# Designing a minibinder against an MI domain-containing protein

Our target is an MI domain-containing protein from Tetrapoda.

Target sequence: MNLLLQEFMLSGQVEEAEHCLRDLEVPHFHHELVYEAVVMVLEGSAEGRVQMAVKLLKALWESGLITLDQMNRGFQRVYEELPDLSIDVPLAHVVLEKLVDLCYLEGVITQQLRDQCPGR

Starting binder sequence: SPSARAERRRLLERVAPGNPMARFLLLMIEASEAGDPEEMARAVGDSPEEVAERVARIRARRAKRVDHLLNLFDDYLRANPPELAEILRRQ

Predicted starting complex, target first:
């Protein structure tokens, strides 16, 4: 599936997921979702995955479904696990730095969280 | 377990056409599995044995992530009894 097609499919699923997430009463769900989305990108390493993840996280943040605190908690778990992931995926640091920079430019994460990214 | 993971994955695939959350979680799982572990593991100068070990660890980490996403689906179903009942009826 090409990268543009994946972006369209994920965008459509984001709108439907927003509907489901509004009524969900599982407190840990949202920050664990952020964590899994970021790890998925790091292990996939395709350029389109980074753009897709940024669009997903930005849409969830703009809709109010995921707060900046939940973003921070998800990314912090990624930072903590990055050394183990880097053993398996040599370029994980590079992908994470790109993802973090793009998320910061889109307003999805704080400057403090961006500056805490390992390897800065 | 691998067998239980496969069964939960198949349930998610059956539910996804009619359930937006299931479609979303399945998309995340599929995107997680789309990268080629051998391409992701390759580094200049590494022996075939080193690459093979890294591939194995990538696959293990992906399996753990799939389990976590399936657990999130279970959490979703527990929070949505009418949808859980419909799924059980179709079993």
């Amino acid at each position: 599936m090409n990268l543009l097609l994946q972006e369209f499919m994920l965008s459509g699923q984001v709108e439907e997921a927003e509907h489901c997430l509004r009524d969900l009463e599982v407190p840990h769900f949202h920050h664990e979702l952020v964590y899994e989305a970021v790890v998925m990108v790091l292990e996939g390493s395709a350029e389109g995955r980074v753009q897709m993840a940024v669009k997903l996280l930005k849409a969830l943040w703009e809709s109010g479904l995921i707060t900046l605190d939940q973003m921070n908690r998800g990314f912090q778990r990624v930072y903590e696990e990055l050394p183990d992931l880097s053993i398996d995926v040599p370029l994980a640091h590079v992908v994470l730095e790109k993802l973090v920079d793009l998320c910061y430019l889109e307003g999805v994460i704080t400057q403090q969280l961006r500056d805490q990214c390992p390897g800065r | 377990s691998p067998s239980a993971r496969a069964e939960r994955r198949r349930l998610l695939e059956r539910v996804a056409p009619g359930n937006p959350m299931a479609r979303f979680l399945l998309l995340m799982i599929e995107a997680s599995e789309a990268g080629d572990p051998e391409e992701m593991a390759r580094a200049v100068g590494d022996s075939p044995e080193e690459v093979a070990e890294r591939v194995a660890r990538i696959r293990a980490r992906r399996a753990k992530r799939v389990d976590h996403l399936l657990n999130l689906f279970d959490d979703y179903l527990r929070a949505n009894p009418p949808e859980l009942a419909e799924i059980l009826r179709r079993q």

Every structure and binding outcome we discuss is a computer prediction rather than a measurement.

## Round 1: Y76F

We begin in the binder's helix 4 with Y76F, which removes the hydroxyl from a tyrosine that grazes target Leu24. The calculation is essentially indifferent, so we keep the starting design. Phe76 rests against target Cys20, and the hydroxyl seems dispensable here.

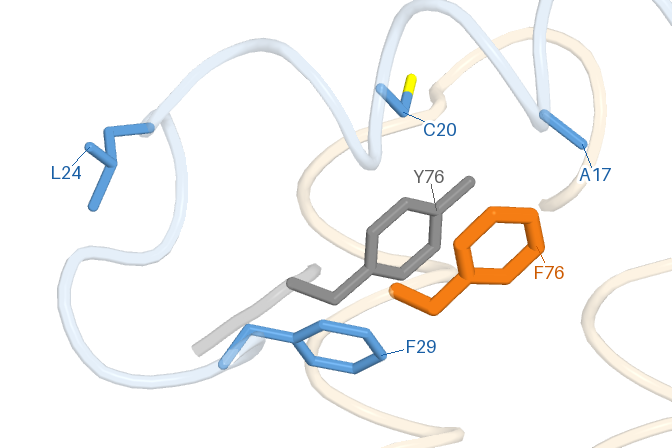
Y76F, with the old side chain in gray, the new one in orange, and target Ala17, Cys20, Leu24 and Phe29 in blue. Here and below, any dashes link polar atoms that lie close in one sampled model; the text counts only contacts that most of the models share.

## Round 2: R23A + F24Y + L25I

Next comes R23A + F24Y + L25I, in helix 2. Binder Arg23 has no regular partner, Phe24 meets target Leu33 and Leu56, and binder Leu25 also touches that Leu33.

The combination is disfavored by the calculation, and we drop it. The binder cannot be placed reliably. A hydroxyl among leucines or a beta-branched residue in the helix could be costly, but we cannot separate the effects.

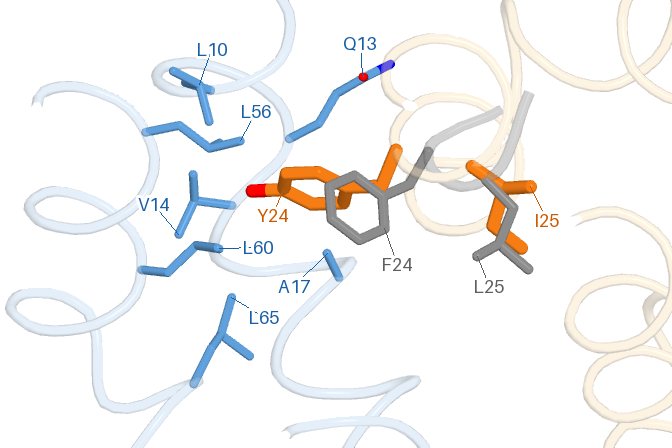
F24Y + L25I, with target residues including Leu10, Val14 and Leu56.

## Round 3: A31N + H68Y + Y76F

Consider A31N + H68Y + Y76F. Ala31, in helix 2, touches target Met40 and makes a backbone hydrogen bond to target Arg49. In helix 4, His68 hydrogen-bonds to target Glu32 and Glu36, while Tyr76 skims target Leu24.

This variant is inferior by the score, with an uncertain pose, so the start stands. Since Y76F alone is neutral, suspicion falls on the other two substitutions.

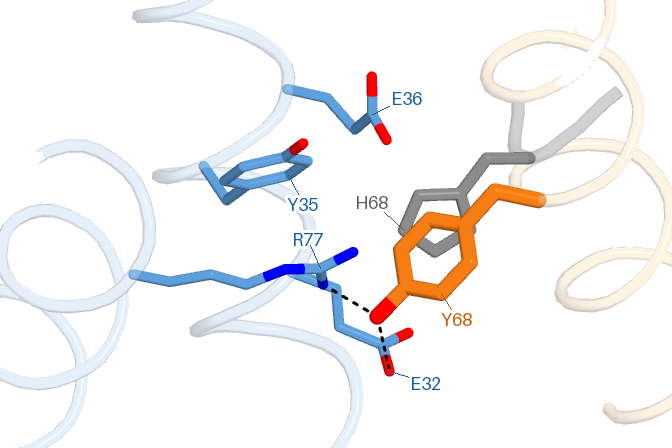
H68Y beside target Glu32, Tyr35, Glu36 and Arg77.

## Round 4: R54G

R54G removes a helix 4 side chain that lies against target Asp88. It is predicted to stabilize the complex greatly, giving us the best design so far.

Gly54 hardly reaches Asp88, and the binder shifts. Its Pro20 gains target Ala17, and its Arg23 and Phe24 engage target Gln13, while the bond to target Arg49 disappears. The benefit probably comes from letting helix 2 settle differently.

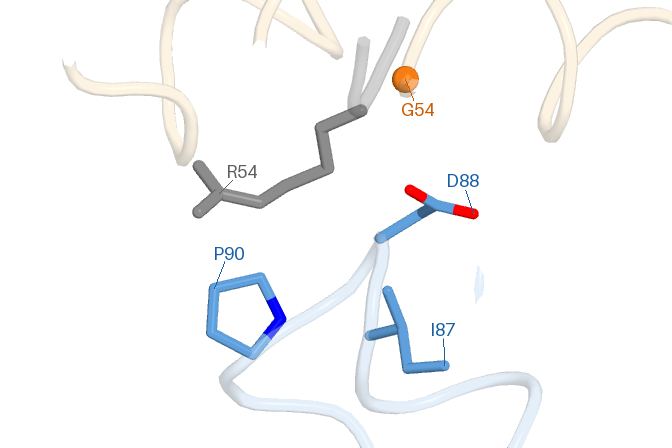
R54G near target Ile87, Asp88 and Pro90.

## Round 5: L27Q

L27Q puts an amide in helix 2, where leucine contacts target Met9, Leu10 and Gln13. The calculation strongly disfavors it, and leucine stays.

Gln27 touches target Phe8 and hydrogen-bonds to Gln13, but binder Arg23 loses its own bond to Gln13, and binder Phe24 leaves target Leu10 and Val14. The new bond apparently fails to repay the disruption around it.

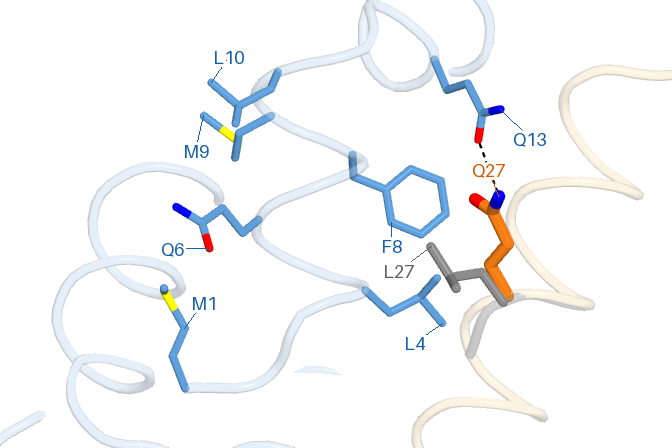
L27Q, with target residues including Phe8, Met9, Leu10 and Gln13.

## Round 6: S32V + M40Q

S32V + M40Q changes residues in helices 2 and 3, neither in consistent contact with the target. By the score the pair is far inferior, and we discard it. No trustworthy pose emerges, so contacts cannot tell us why.

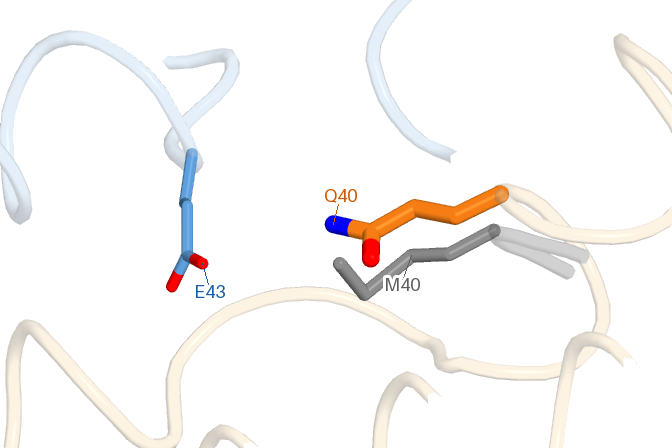
M40Q shown with target Glu43.

## Round 7: L72M

In helix 4, Leu72 leans on target Phe29, and L72M gives it a longer, unbranched chain. The substitution is favored by the calculation and joins Gly54 in the best design so far.

Met72 keeps Phe29 and adds target Glu32 and Leu33. Its flexible reach plausibly covers this surface better, even though helix 2 gives up some contacts.

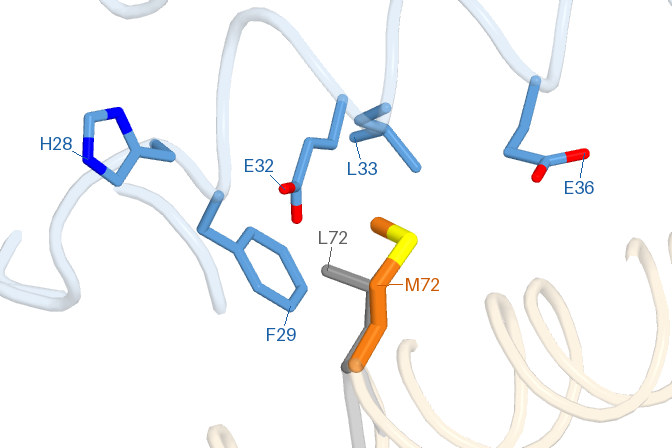
L72M among target His28, Phe29, Glu32, Leu33 and Glu36.

## Round 8: G54R

Now G54R restores arginine where glycine just brushes target Asp88. This is predicted to destabilize the complex severely, so we keep glycine.

Arg54 contacts Asp88 and hydrogen-bonds to the backbone of target Ile87. But the pose moves, and binder Arg61 and Arg65 lose their bonds to the target backbone at Asp84 and Glu36. In this setting, the local gain seems to cost the rest of helix 4.

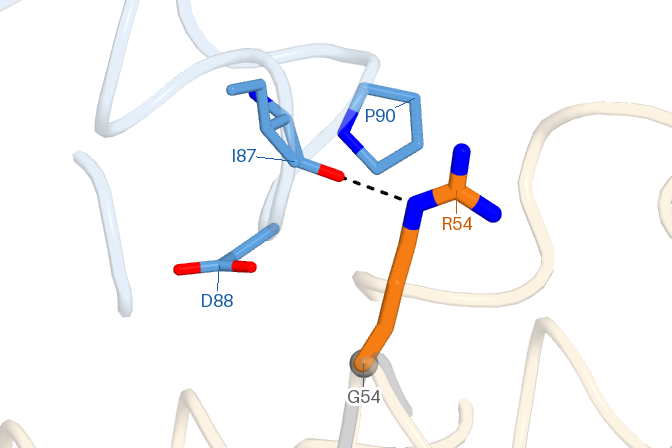
G54R near target Ile87, Asp88 and Pro90, with the old binder overlaid on the new pose.

## Round 9: L27K + E30Q

We return to helix 2 for L27K + E30Q. At this stage, neither Leu27 nor Glu30 has a persistent target partner. The pair proves superior by the score, and both substitutions carry forward.

Lys27 lies against target Gln13, Gln30 grazes target Leu4, and binder Phe24 picks up target Ala17. Adding a positive charge and removing a negative one may suit this acidic target, though this round cannot divide the credit.

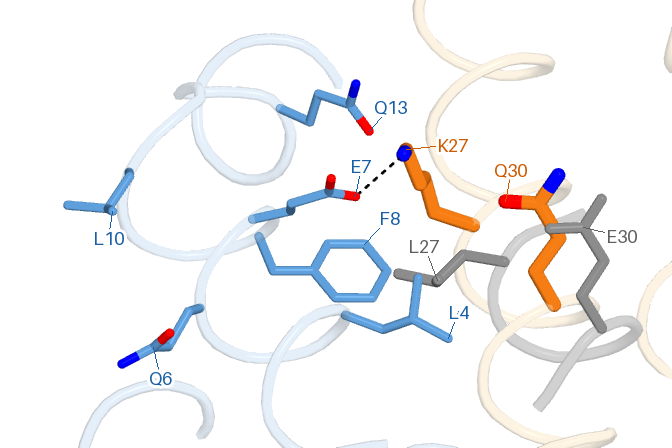
L27K + E30Q, with target residues including Leu4, Glu7 and Gln13.

## Round 10: F24I + R61K + Y76R

F24I + R61K + Y76R spans helices 2 and 4. Binder Phe24 sits among target Phe8, Val14, Ala17 and Leu33. Binder Arg61 forms a salt bridge with target Asp88, and Tyr76 covers target Cys20 and Leu24.

The set is heavily disfavored and left behind, with no dependable pose. Removing aromatic rings from hydrophobic patches is a plausible cause, although the shorter lysine could also contribute.

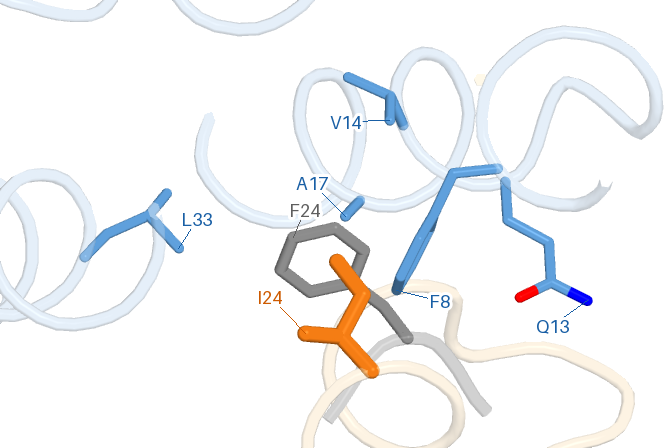
F24I overlaid on the earlier design's pose, with target Phe8, Gln13, Val14, Ala17 and Leu33.

## Round 11: V44Q

In helix 3, V44Q replaces a valine that touches target Pro90, a loop residue. The change is predicted to destabilize the complex, so valine remains.

Gln44 finds no lasting partner, although binder Met28 gains target Leu33. A compact nonpolar group is probably the better match for a proline ring.

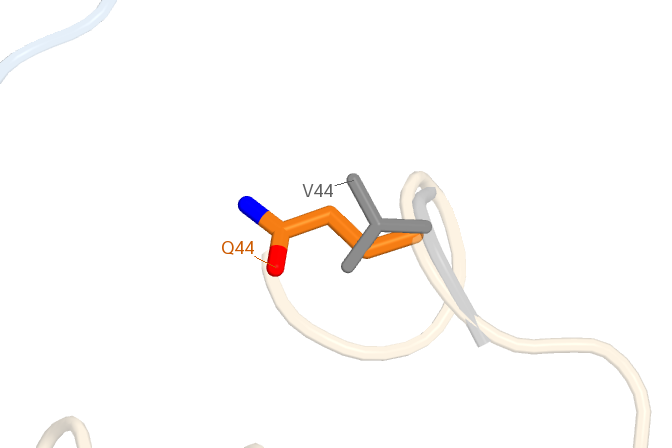
V44Q, with the old binder overlaid on the new pose and no target residue near enough to draw.

## Round 12: I58Q + H68K + Y76V

All of I58Q + H68K + Y76V falls in helix 4. Ile58 touches target Asp88; His68 contacts target Glu32 and Tyr35 and hydrogen-bonds to Glu36; Tyr76 meets target Cys20 and Leu24.

The result is far inferior by the score, and we set it aside. With the placement unresolved, we can only suspect lost nonpolar contact, or lysine sitting poorly near target Arg77.

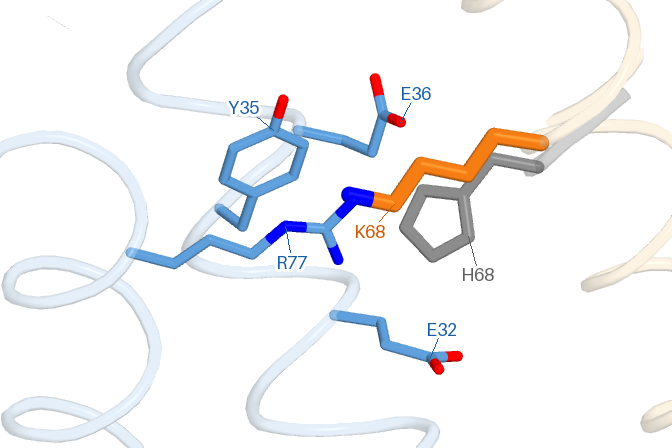
H68K overlaid on the earlier design's pose, with target Glu32, Tyr35, Glu36 and Arg77.

## Round 13: K27L

What happens when K27L replaces the lysine beside target Gln13, leaving binder Gln30 in place? The calculation strongly disfavors it, and we retain lysine.

Leu27 actually reaches more of the target, touching Gln13, Glu16 and Ala17, but helix 4 loses contacts with target Tyr35, Val39 and Asp88. So lysine itself matters here, perhaps by letting both helices sit well at once.

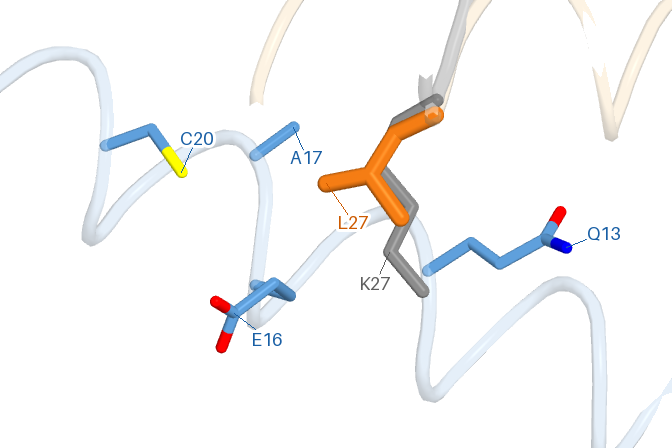
K27L near target Gln13, Glu16, Ala17 and Cys20, with the old binder overlaid on the new pose.

## Round 14: Y76M

Y76M exchanges the ring over target Cys20 and Leu24 for a flexible chain. A large destabilization of the complex is predicted, and tyrosine stays.

Met76 keeps Leu24 but trades Cys20 for target Phe29. Recall that phenylalanine is tolerated in round 1: this position appears to want an aromatic ring, beyond simple hydrophobicity.

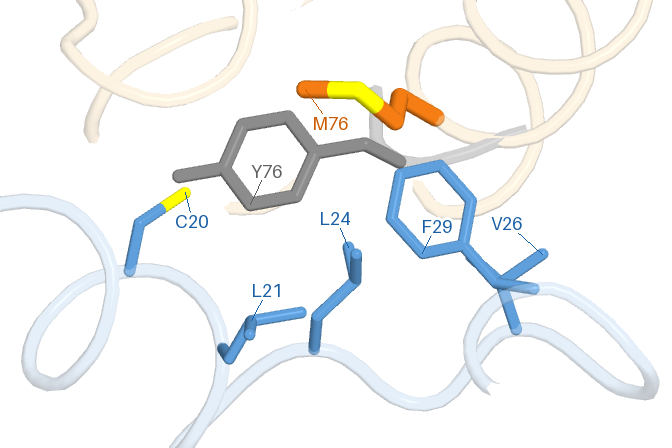
Y76M among target Cys20, Leu21, Leu24, Val26 and Phe29.

## Round 15: M40Q + G54R + H68N

Now take M40Q + G54R + H68N. Binder Met40 has no stable partner, Gly54 skims target Asp88, and His68 engages target Glu32, Tyr35 and Glu36. Together, the substitutions are favored by the calculation, and this becomes the best design so far.

Gln40 hydrogen-bonds to the backbone of target Glu43 and touches Ser45 nearby. Arg54 bonds to the target backbone at Ile87 and Asp88 and rests on Pro90. The smaller Asn68 retains the bond to target Glu36.

Notice that G54R alone is strongly disfavored in round 8. Its companions, or the intervening changes at 27 and 30, may let arginine fit, but we cannot single out a cause.

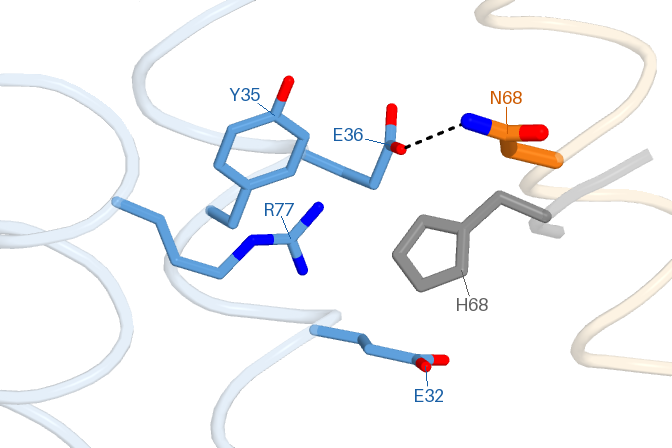
H68N beside target Glu32, Tyr35, Glu36 and Arg77.

## Round 16: R23Q + A31H + A79I

Next is R23Q + A31H + A79I. Arg23 forms a salt bridge with target Glu16, Ala31 nestles against target Met40 and Met52, and Ala79, in helix 4, lightly touches target Leu24 and Val26.

By the score this is much inferior, so it goes no further. The pose shifts: Gln23 has no partner, His31 keeps only target Met40, and Ile79 grazes target Asn2. Lost charge pairing and crowding at 31 are both plausible causes.

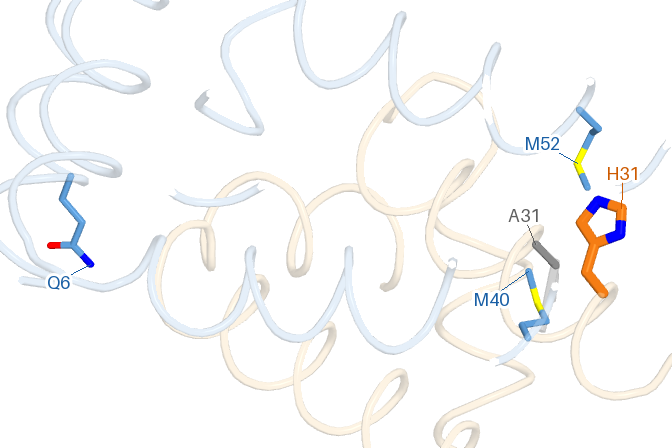
A31H with target Gln6, Met40 and Met52.

## Round 17: M21I + N80W

M21I + N80W alters a helix 2 methionine that contacts target Cys20, Leu21 and Phe29, and a loop asparagine that brushes target Leu24. The calculation disfavors the pair, and we keep neither.

Ile21 meets target Phe29, Leu33 and Leu60, while Trp80 lands on target Leu10, Gln13 and Ala17. The binder has moved, possibly because tryptophan competes for the surface that helix 2 occupies.

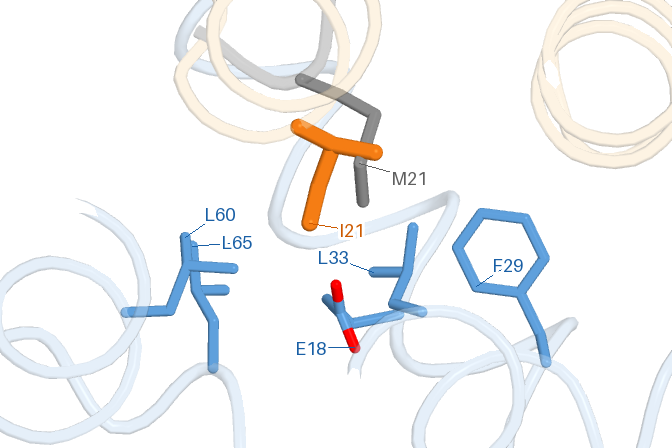
M21I near target residues including Phe29, Leu33 and Leu60, with the old binder overlaid on the new pose.

## Round 18: R23S + N68R

R23S + N68R changes the arginine paired with target Glu16 and the asparagine bonded to target Glu36. It is predicted to destabilize the complex sharply and is not adopted.

Ser23 loses the salt bridge and only skims target Gln13. Arg68 pairs with Glu36 but also approaches target Arg77. The missing bridge, the repulsion, or both could outweigh that new pairing.

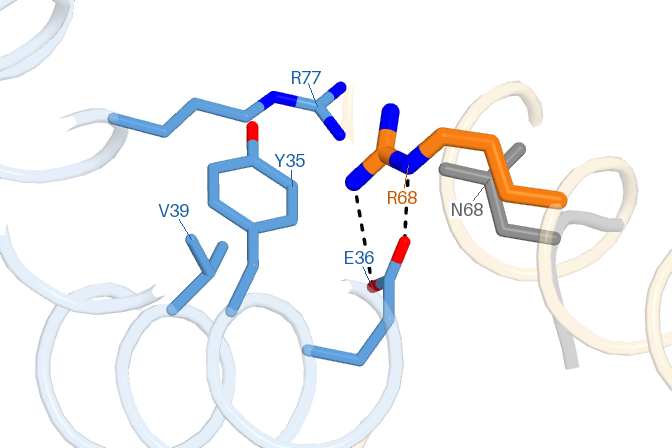
N68R beside target Tyr35, Glu36, Val39 and Arg77.

## Round 19: A31N + M72L

In A31N + M72L, the outgoing alanine touches target Met40 and Met52, and the outgoing methionine spans target Phe29, Glu32 and Leu33. The calculation weighs heavily against the pair, leaving the best design so far unchanged.

Asn31 retains only target Met40, and Leu72 only target Phe29. That echoes round 7, though a polar residue at 31 may share the blame.

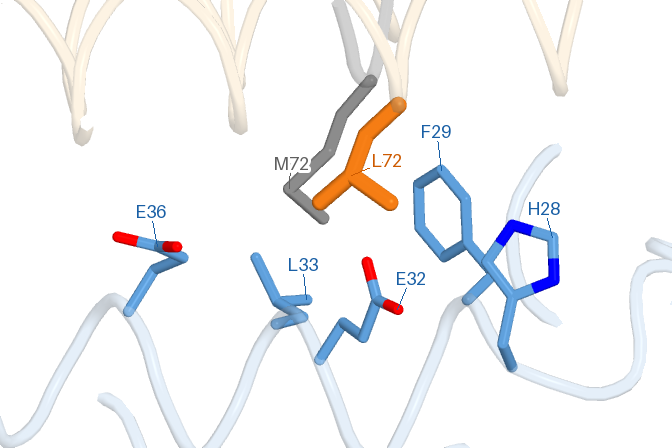
M72L among target His28, Phe29, Glu32, Leu33 and Glu36.

## What this target wants from a binder

Our overall best is the design from round 15, which differs from the start by L27K + E30Q + M40Q + H68N + L72M. It is far superior to the start by the score, and its interface is confidently predicted.

Final binder sequence: SPSARAERRRLLERVAPGNPMARFLLKMIQASEAGDPEEQARAVGDSPEEVAERVARIRARRAKRVDNLLNMFDDYLRANPPELAEILRRQ

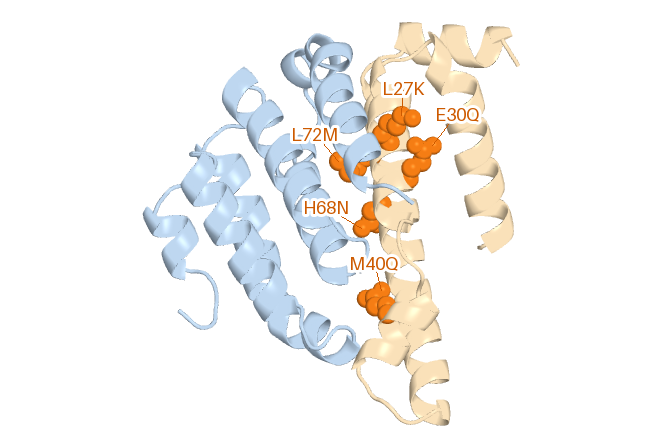
The final complex, with the target in pale blue, the binder in pale orange, and side chains that differ from the start as orange spheres.

The predictions favor a hydrophobic face on helix 2. Binder Met21, Phe24, Met28 and a small Ala31 cover the target surface around Leu10, Leu21, Phe29, Leu33 and Met40. At its edge they favor long, positive side chains: Lys27 beside target Gln13, and probably Arg23 against target Glu16.

On helix 4, they favor flexible methionine at 72 and an aromatic ring at 76, both supported by single substitutions. Binder Arg57, Arg61 and Arg65 form the modelled salt bridges to the target's acidic patch of Glu36, Glu43 and Asp88. A neutral hydrogen-bond donor of modest size seems to suit 68. On helix 3, nonpolar Val44 is preferred against target Pro90, while Gln40 reaches the target backbone.

The predictions argue against removing the aromatic rings or making 44 polar. More tentatively, since the evidence comes from combinations, they discourage enlarging 31 or putting positive charge at 68, near target Arg77. At 54, whether they favor glycine or arginine depends on the rest of the binder, so judge any new contact by what happens across the whole interface.